# Nanobody mutations against a bacterial polyketide cyclase

The target is a bacterial polyketide cyclase: MKEYHFVTIWRTKAPLSDVYREIHASDSWPEWWPAVKKVETLSKGDDQDLGTVRRMTWKGALPYSLAFDMRSTIVEPEKVLAGDAFGELEGHGRWEFSRENDDTIVRYDWRVYTTKAWMNLFAPVAKPMFQWNHDHVMKGGAQGLSKRLGTAVTDESP

The starting nanobody, numbered sequentially, is: QVQLVESGGGLVQPGGSLRLSCAASGFTFSKAFMTWVRQAPGKGPEWIADIYGEEATIRDDSTKGRFTISRDNAKNTLYLQMTSLKPEDTALYYCTAVVLELGSLIIFFEYRGPGTQVTVSS

This is the structural model for those sequences.
Amino acid sequence: MKEYHFVTIWRTKAPLSDVYREIHASDSWPEWWPAVKKVETLSKGDDQDLGTVRRMTWKGALPYSLAFDMRSTIVEPEKVLAGDAFGELEGHGRWEFSRENDDTIVRYDWRVYTTKAWMNLFAPVAKPMFQWNHDHVMKGGAQGLSKRLGTAVTDESP
Amino acid sequence: QVQLVESGGGLVQPGGSLRLSCAASGFTFSKAFMTWVRQAPGKGPEWIADIYGEEATIRDDSTKGRFTISRDNAKNTLYLQMTSLKPEDTALYYCTAVVLELGSLIIFFEYRGPGTQVTVSS
């Protein structure tokens, strides 16, 4: 099994609670995150959003759209948000929130599994394209979040 | 048929400069995701730069500030401008292309050139 693992690091002076609130409110992502075209709740989880399933439609800079369902699996307020993806993609997303001095640090780990045999054969060549598209999506997210919060959000991903 | 042909490599002294070219044919160059990859003897491939549309990125920290990727869509040519070359830049440099064909399905076509040797004498 081949796995792509993408890491994003965002840094901002905005309060952690404000950052967490905007990222947790994924139904509102289409309002500020250019690559997120639609978010639709398919099944509500508990009062803390645990177990909620949302269908997300994404379009990065590449000329295709992807739709997949995301199930909320971890909701630790102001610390961790995580979910499992299934549908057109299978994977796991994990947001970690922390403070470093006066800065709020957001780490996002996106692990995605390719199940297409031909992609596994060309993985070294194809990974740069997928990495580029993921980076484009997340830089647009940082810029959109910056406008939404009124405070700079910088992408310091590796 | 699809062709990627690199050129511009050779022997250069430390501190020198080279411009690598990757001439492309057989696909729509302006729509391709293009990269430069290098491979030194006994090492795995190292993805150093990519460009899609007008967005260019240098991926390798050791080459940031020294290498620049660009493309000329009118000439179907990808470039890597290298400056301040070091012995550790010695490698086979090749370009890659990923082209997406859209229809009922999204299909990826991946192409790789044979490469051009860059040797930086110590």

All structures and effects here are computational predictions, and none has been confirmed by experiment.

## E110L

What happens when the nanobody's CDR3 glutamate E110 becomes leucine? Its contacts are unknown, because the starting design, which serves as the template, cannot be placed reliably on the target.

Predicted affinity decreases, and E110 stays. The mutant's placement is also uncertain, but leucine may remove a useful polar group.

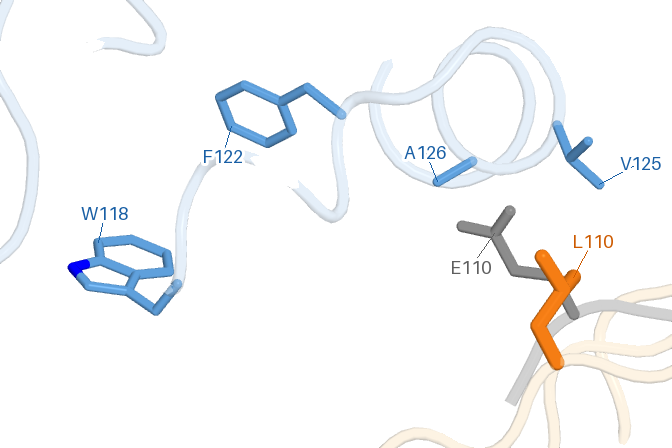
E110L is shown with the old side chain in gray, the new one in orange and target residues W118, F122, V125 and A126 in blue. Dashes in these pictures mark polar contacts in a single prediction; a bond that most other predictions lack is treated as absent in the text.

## Y52R+V98Y

How does the template respond to arginine for Y52 in CDR2 and tyrosine for V98 in CDR3, two sites without known partners?

The design is a poorer predicted binder and is set aside. Either the new charge or the added bulk could be responsible, and there is no dependable structure to tell them apart.

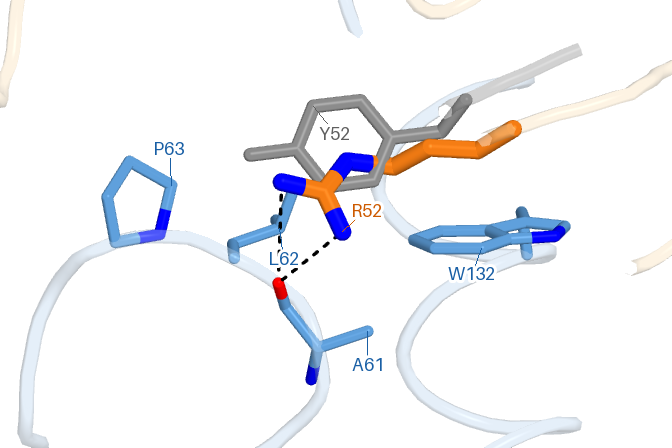
Y52R is shown with target residues A61, L62, P63 and W132.

## F33Y

Does a hydroxyl on the ring of F33, a CDR1 residue with undefined contacts, make a difference?

It does: predicted affinity is lower, so F33 remains. The tyrosine cannot be located with confidence, though its hydroxyl might be costly to bury.

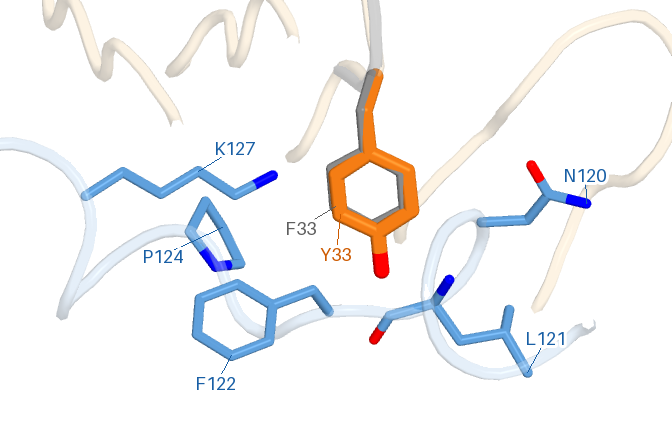
F33Y is shown with target residues N120, L121, F122, P124 and K127, the old binder laid onto the new pose.

## F33E

What if the same phenylalanine gives way to a negatively charged glutamate?

Predicted affinity decreases, and the template is unchanged. Contacts remain unresolved, but this result and F33Y together suggest that the position prefers a nonpolar side chain.

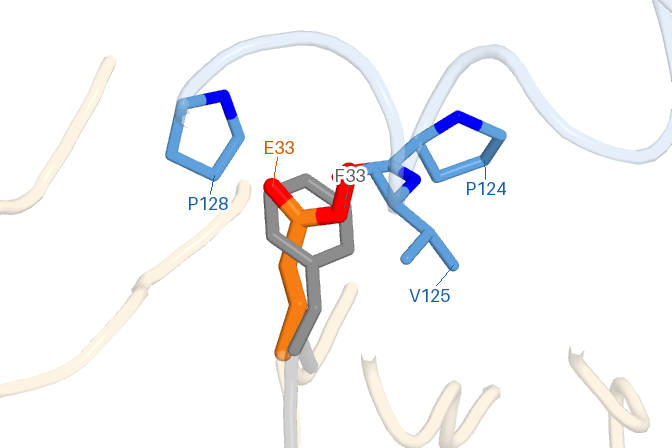
F33E appears with target residues P124, V125 and P128, with the old binder superimposed on the new pose.

## F33Y+I107M

What comes of pairing tyrosine at 33 with a flexible methionine in place of I107, a CDR3 residue whose partners are also unknown?

The pair gives lower predicted affinity and is dropped. No clear binding mode emerges. Since F33Y is unfavorable alone, methionine evidently fails to rescue it, but its own effect is unknown.

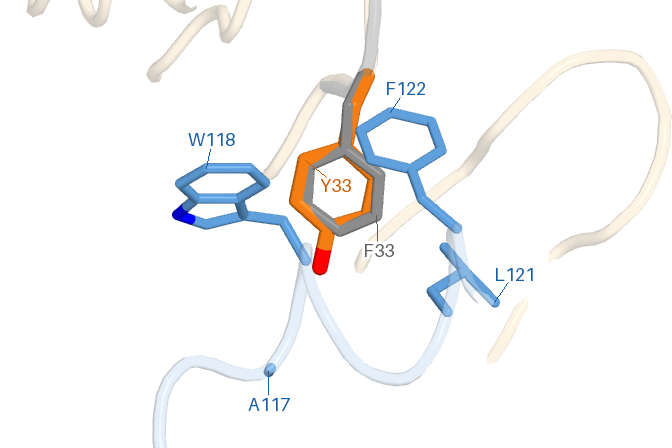
F33Y is drawn with target residues A117, W118, L121 and F122, the old binder overlaid on the new pose.

## I106A

How much does it matter if I106 in CDR3, with no established contacts, is trimmed to alanine?

Predicted affinity is about the same, and the template keeps isoleucine. The complex is still uncertain, but the branched side chain seems to add little beyond what a methyl group provides.

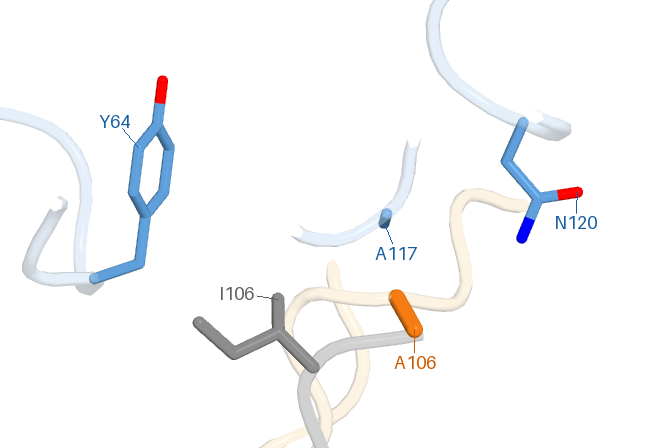
I106A is shown with target residues Y64, A117 and N120.

## L100G+L102D

What follows when two CDR3 leucines with unresolved contacts become glycine and aspartate?

The result is a poorer predicted binder, and neither mutation is kept. Glycine may loosen the loop and remove hydrophobic surface, while aspartate may add an unwelcome charge. Without a reliable pose, both explanations remain open.

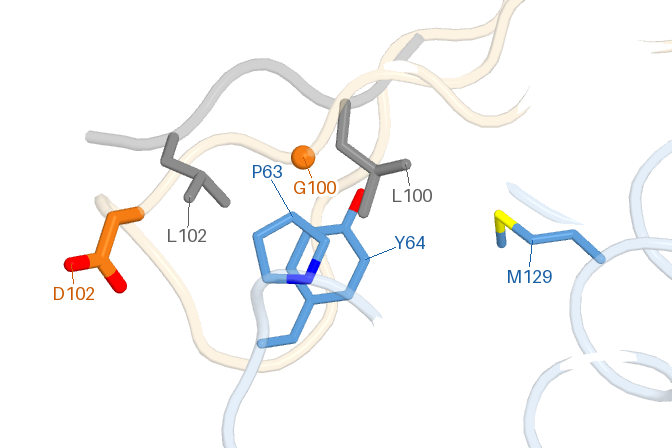
L100G+L102D is shown with target residues P63, Y64 and M129.

## F33L+I107E

How does the nanobody fare with leucine for F33 and glutamate for I107, neither of which has defined partners?

Predicted affinity decreases, so the template stands. There are no trustworthy contacts to explain this, and the cost could lie in the lost aromatic ring, the charge in CDR3 or both.

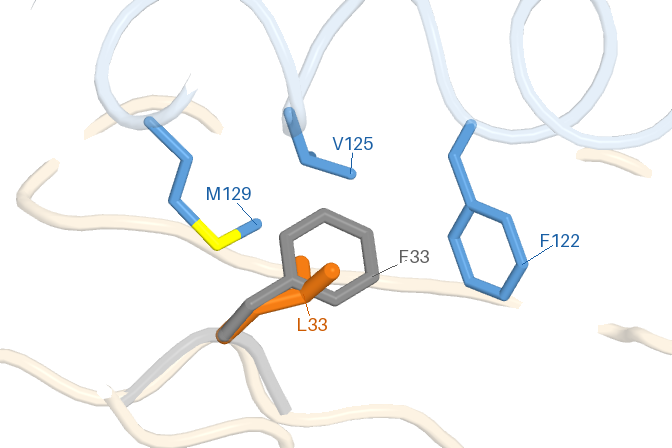
F33L appears with target residues F122, V125 and M129, the old binder laid onto the new pose.

## Y52E+E55Y

What happens if Y52 and E55, both in CDR2 and without assigned contacts, trade side chains?

Predicted affinity is lower, and the swap is discarded. The binding mode is unclear, but the loop's composition is unchanged, so the placement of ring and charge probably matters.

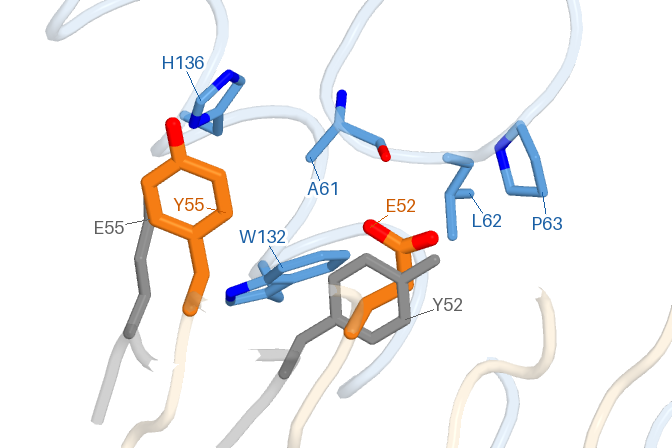
Y52E+E55Y is shown with target residues A61, L62, P63, W132 and H136.

## F33E+F108V

What is the effect of glutamate at 33 combined with valine for CDR3's F108, another ring with unknown partners?

This design is a poorer predicted binder, and both phenylalanines stay. It has no dependable pose. F33E is already unfavorable alone, so the result says little about valine.

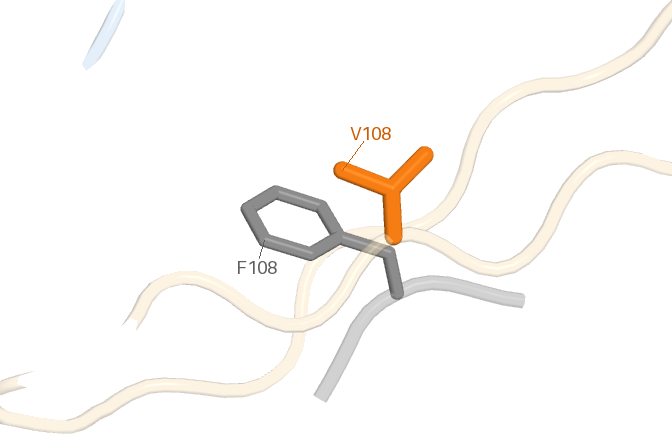
F108V is shown with the old binder overlaid on the new pose and no target residue near enough to draw.

## Y52P

What does proline do in place of Y52, whose contacts are still undefined?

Predicted affinity decreases, and tyrosine is retained. The structure is too uncertain to show why, but proline removes the ring and constrains the backbone. Every design so far that replaces Y52 loses ground, which is consistent with a useful aromatic side chain.

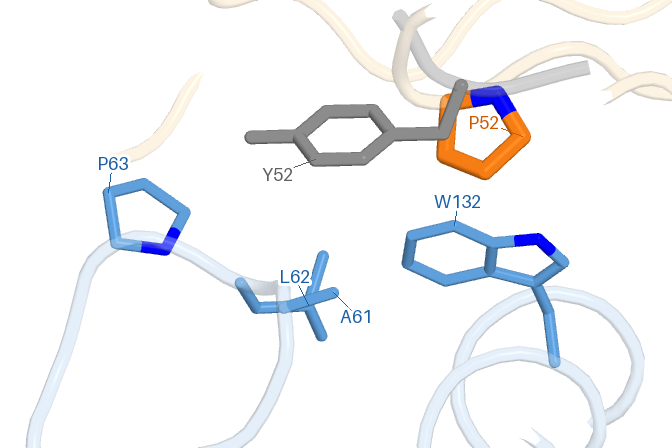
Y52P is drawn with target residues A61, L62, P63 and W132.

## F33I

How does isoleucine, nonpolar but branched, compare with the still unplaced ring of F33?

Its predicted affinity is lower, so phenylalanine stays. The contacts are again unresolved, but hydrophobicity alone appears insufficient. A preference for a flat, wholly nonpolar ring would fit every substitution tried here.

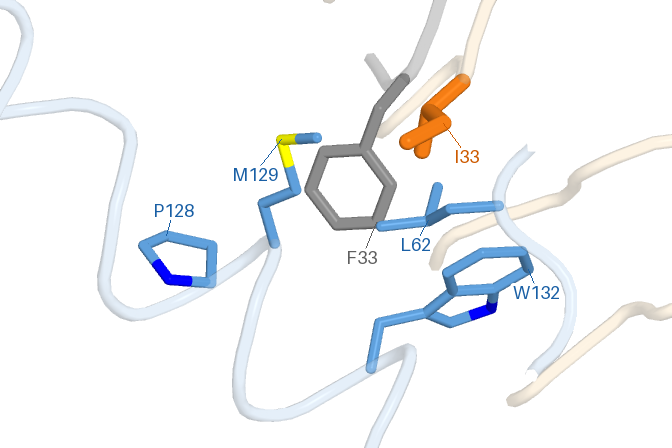
F33I is shown with target residues L62, P128, M129 and W132.

## L102R

What happens when L102 in CDR3, which has no known partner, becomes a positively charged arginine?

Predicted affinity increases, and this design becomes the template. R102 makes no consistent contact with the target, so direct interactions do not explain the gain. Arginine may suit an exposed site better than leucine does. Aspartate was tried here only alongside L100G, leaving open whether the sign of the charge matters.

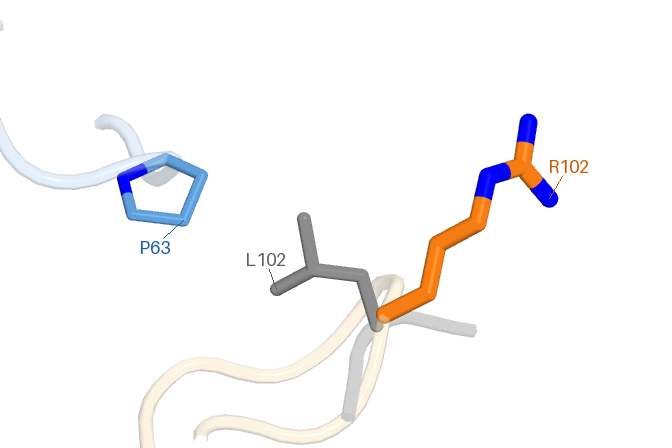
L102R is shown with target residue P63.

## L100I+I106Y

In the new template, CDR3's L100 lies against target residues L62, P63, Y64 and M129, while I106 rests on the target's W118. What results from isoleucine at 100 and tyrosine at 106?

Predicted affinity is far higher, and both mutations join the template. I100 keeps the target's P63, Y64 and M129 but loses L62. Y106 sits against the target's Y64 instead of W118 and hydrogen-bonds to the backbone of its S65.

Tyrosine offers a ring for packing and a hydroxyl for hydrogen bonding, so it may anchor CDR3 to this target loop in a way that neither isoleucine nor alanine can. I100 branches close to the backbone and may stiffen CDR3 while preserving hydrophobic contact. Because the mutations arrive together, neither can take the credit alone.

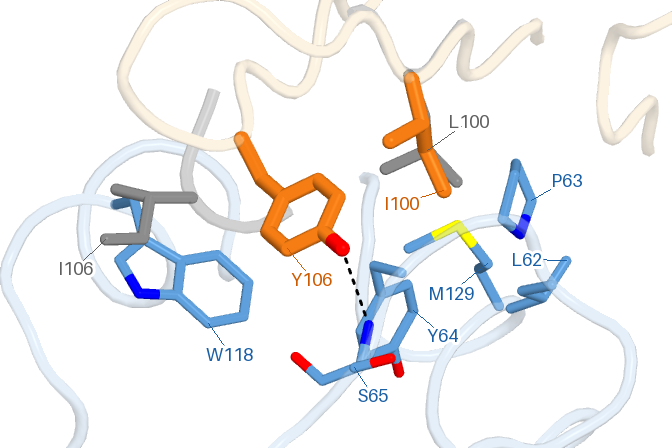
L100I+I106Y is shown with target residues L62, P63, Y64, S65, W118 and M129.

## F108M

The ring of F108 in CDR3 touches the target's Y64, W118, M129 and F130. How does methionine compare?

It makes a better predicted binder and is carried forward. M108 retains the target's W118, M129 and F130, gives up Y64 and reaches M119. Elsewhere, the nanobody's I100 and Y106 both gain contact with target W118, and its E110 forms a hydrogen bond to target N120. A flexible, unbranched side chain probably fits this hydrophobic cluster more easily than a rigid ring, letting the rest of CDR3 settle against it.

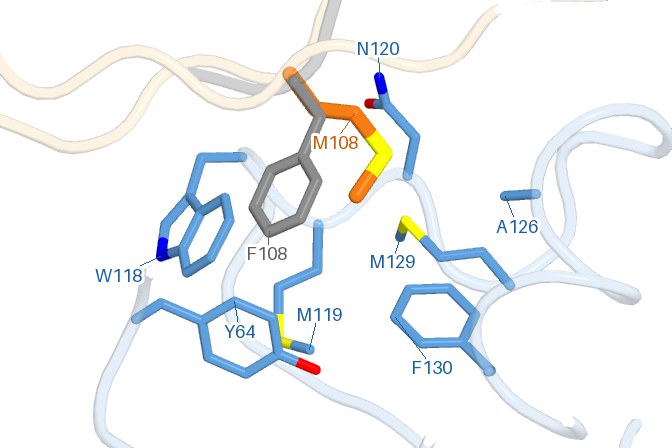
F108M is shown with target residues Y64, W118, M119, N120, A126, M129 and F130.

## L100I+L102R+I106Y+F108M

The best design overall carries these four CDR3 mutations. Its predicted affinity is far higher than that of the start, and its interface is modelled with moderate confidence.

Its sequence is: QVQLVESGGGLVQPGGSLRLSCAASGFTFSKAFMTWVRQAPGKGPEWIADIYGEEATIRDDSTKGRFTISRDNAKNTLYLQMTSLKPEDTALYYCTAVVIERGSLYIMFEYRGPGTQVTVSS

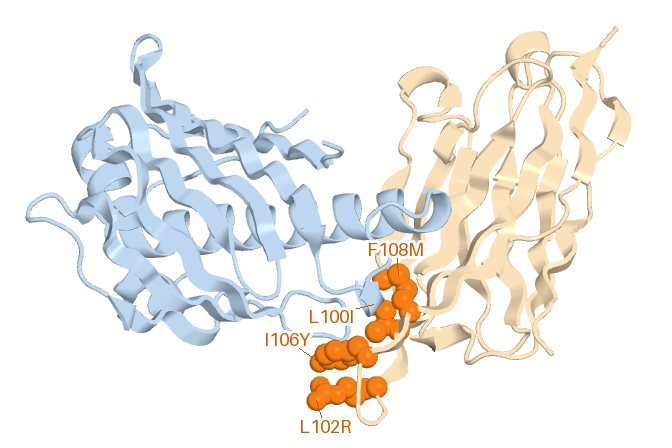
The whole final complex is shown with the target in pale blue, the binder in pale orange and the side chains that differ from the start as orange spheres.

## What this target wants from a binder

The predictions favor a largely hydrophobic surface covering two parts of the target: the loop from A61 to S65 and the mostly helical stretch from W118 to W132.

CDR3 bridges the two. The favored combination has a branched aliphatic residue at 100, against target P63, Y64, W118 and M129, and a tyrosine at 106 that combines packing with a hydrogen bond to the target's backbone. A flexible methionine at 108 fits among target W118, M119, M129 and F130. The nanobody's small T96 and V98 meet target V125, and its E110 supplies a polar partner for target N120. At 102, which lacks steady contacts, arginine is preferred to leucine.

Aromatic residues carry much of the remaining interface. The nanobody's F33 lies against target P128, M129 and W132, and its Y52 against target A61, L62 and W132. Its T35 and framework W47 add contact with target P128, and its E55 with target W132.

The predictions argue against replacing F33, even with tyrosine or isoleucine, and against proline at 52 or leucine at 110. Charges at 52, bulk at 98 and glycine at 100 are suspect too, though they appear only in paired mutations. The final contacts make these losses plausible but cannot establish their cause, since those designs have no reliable pose.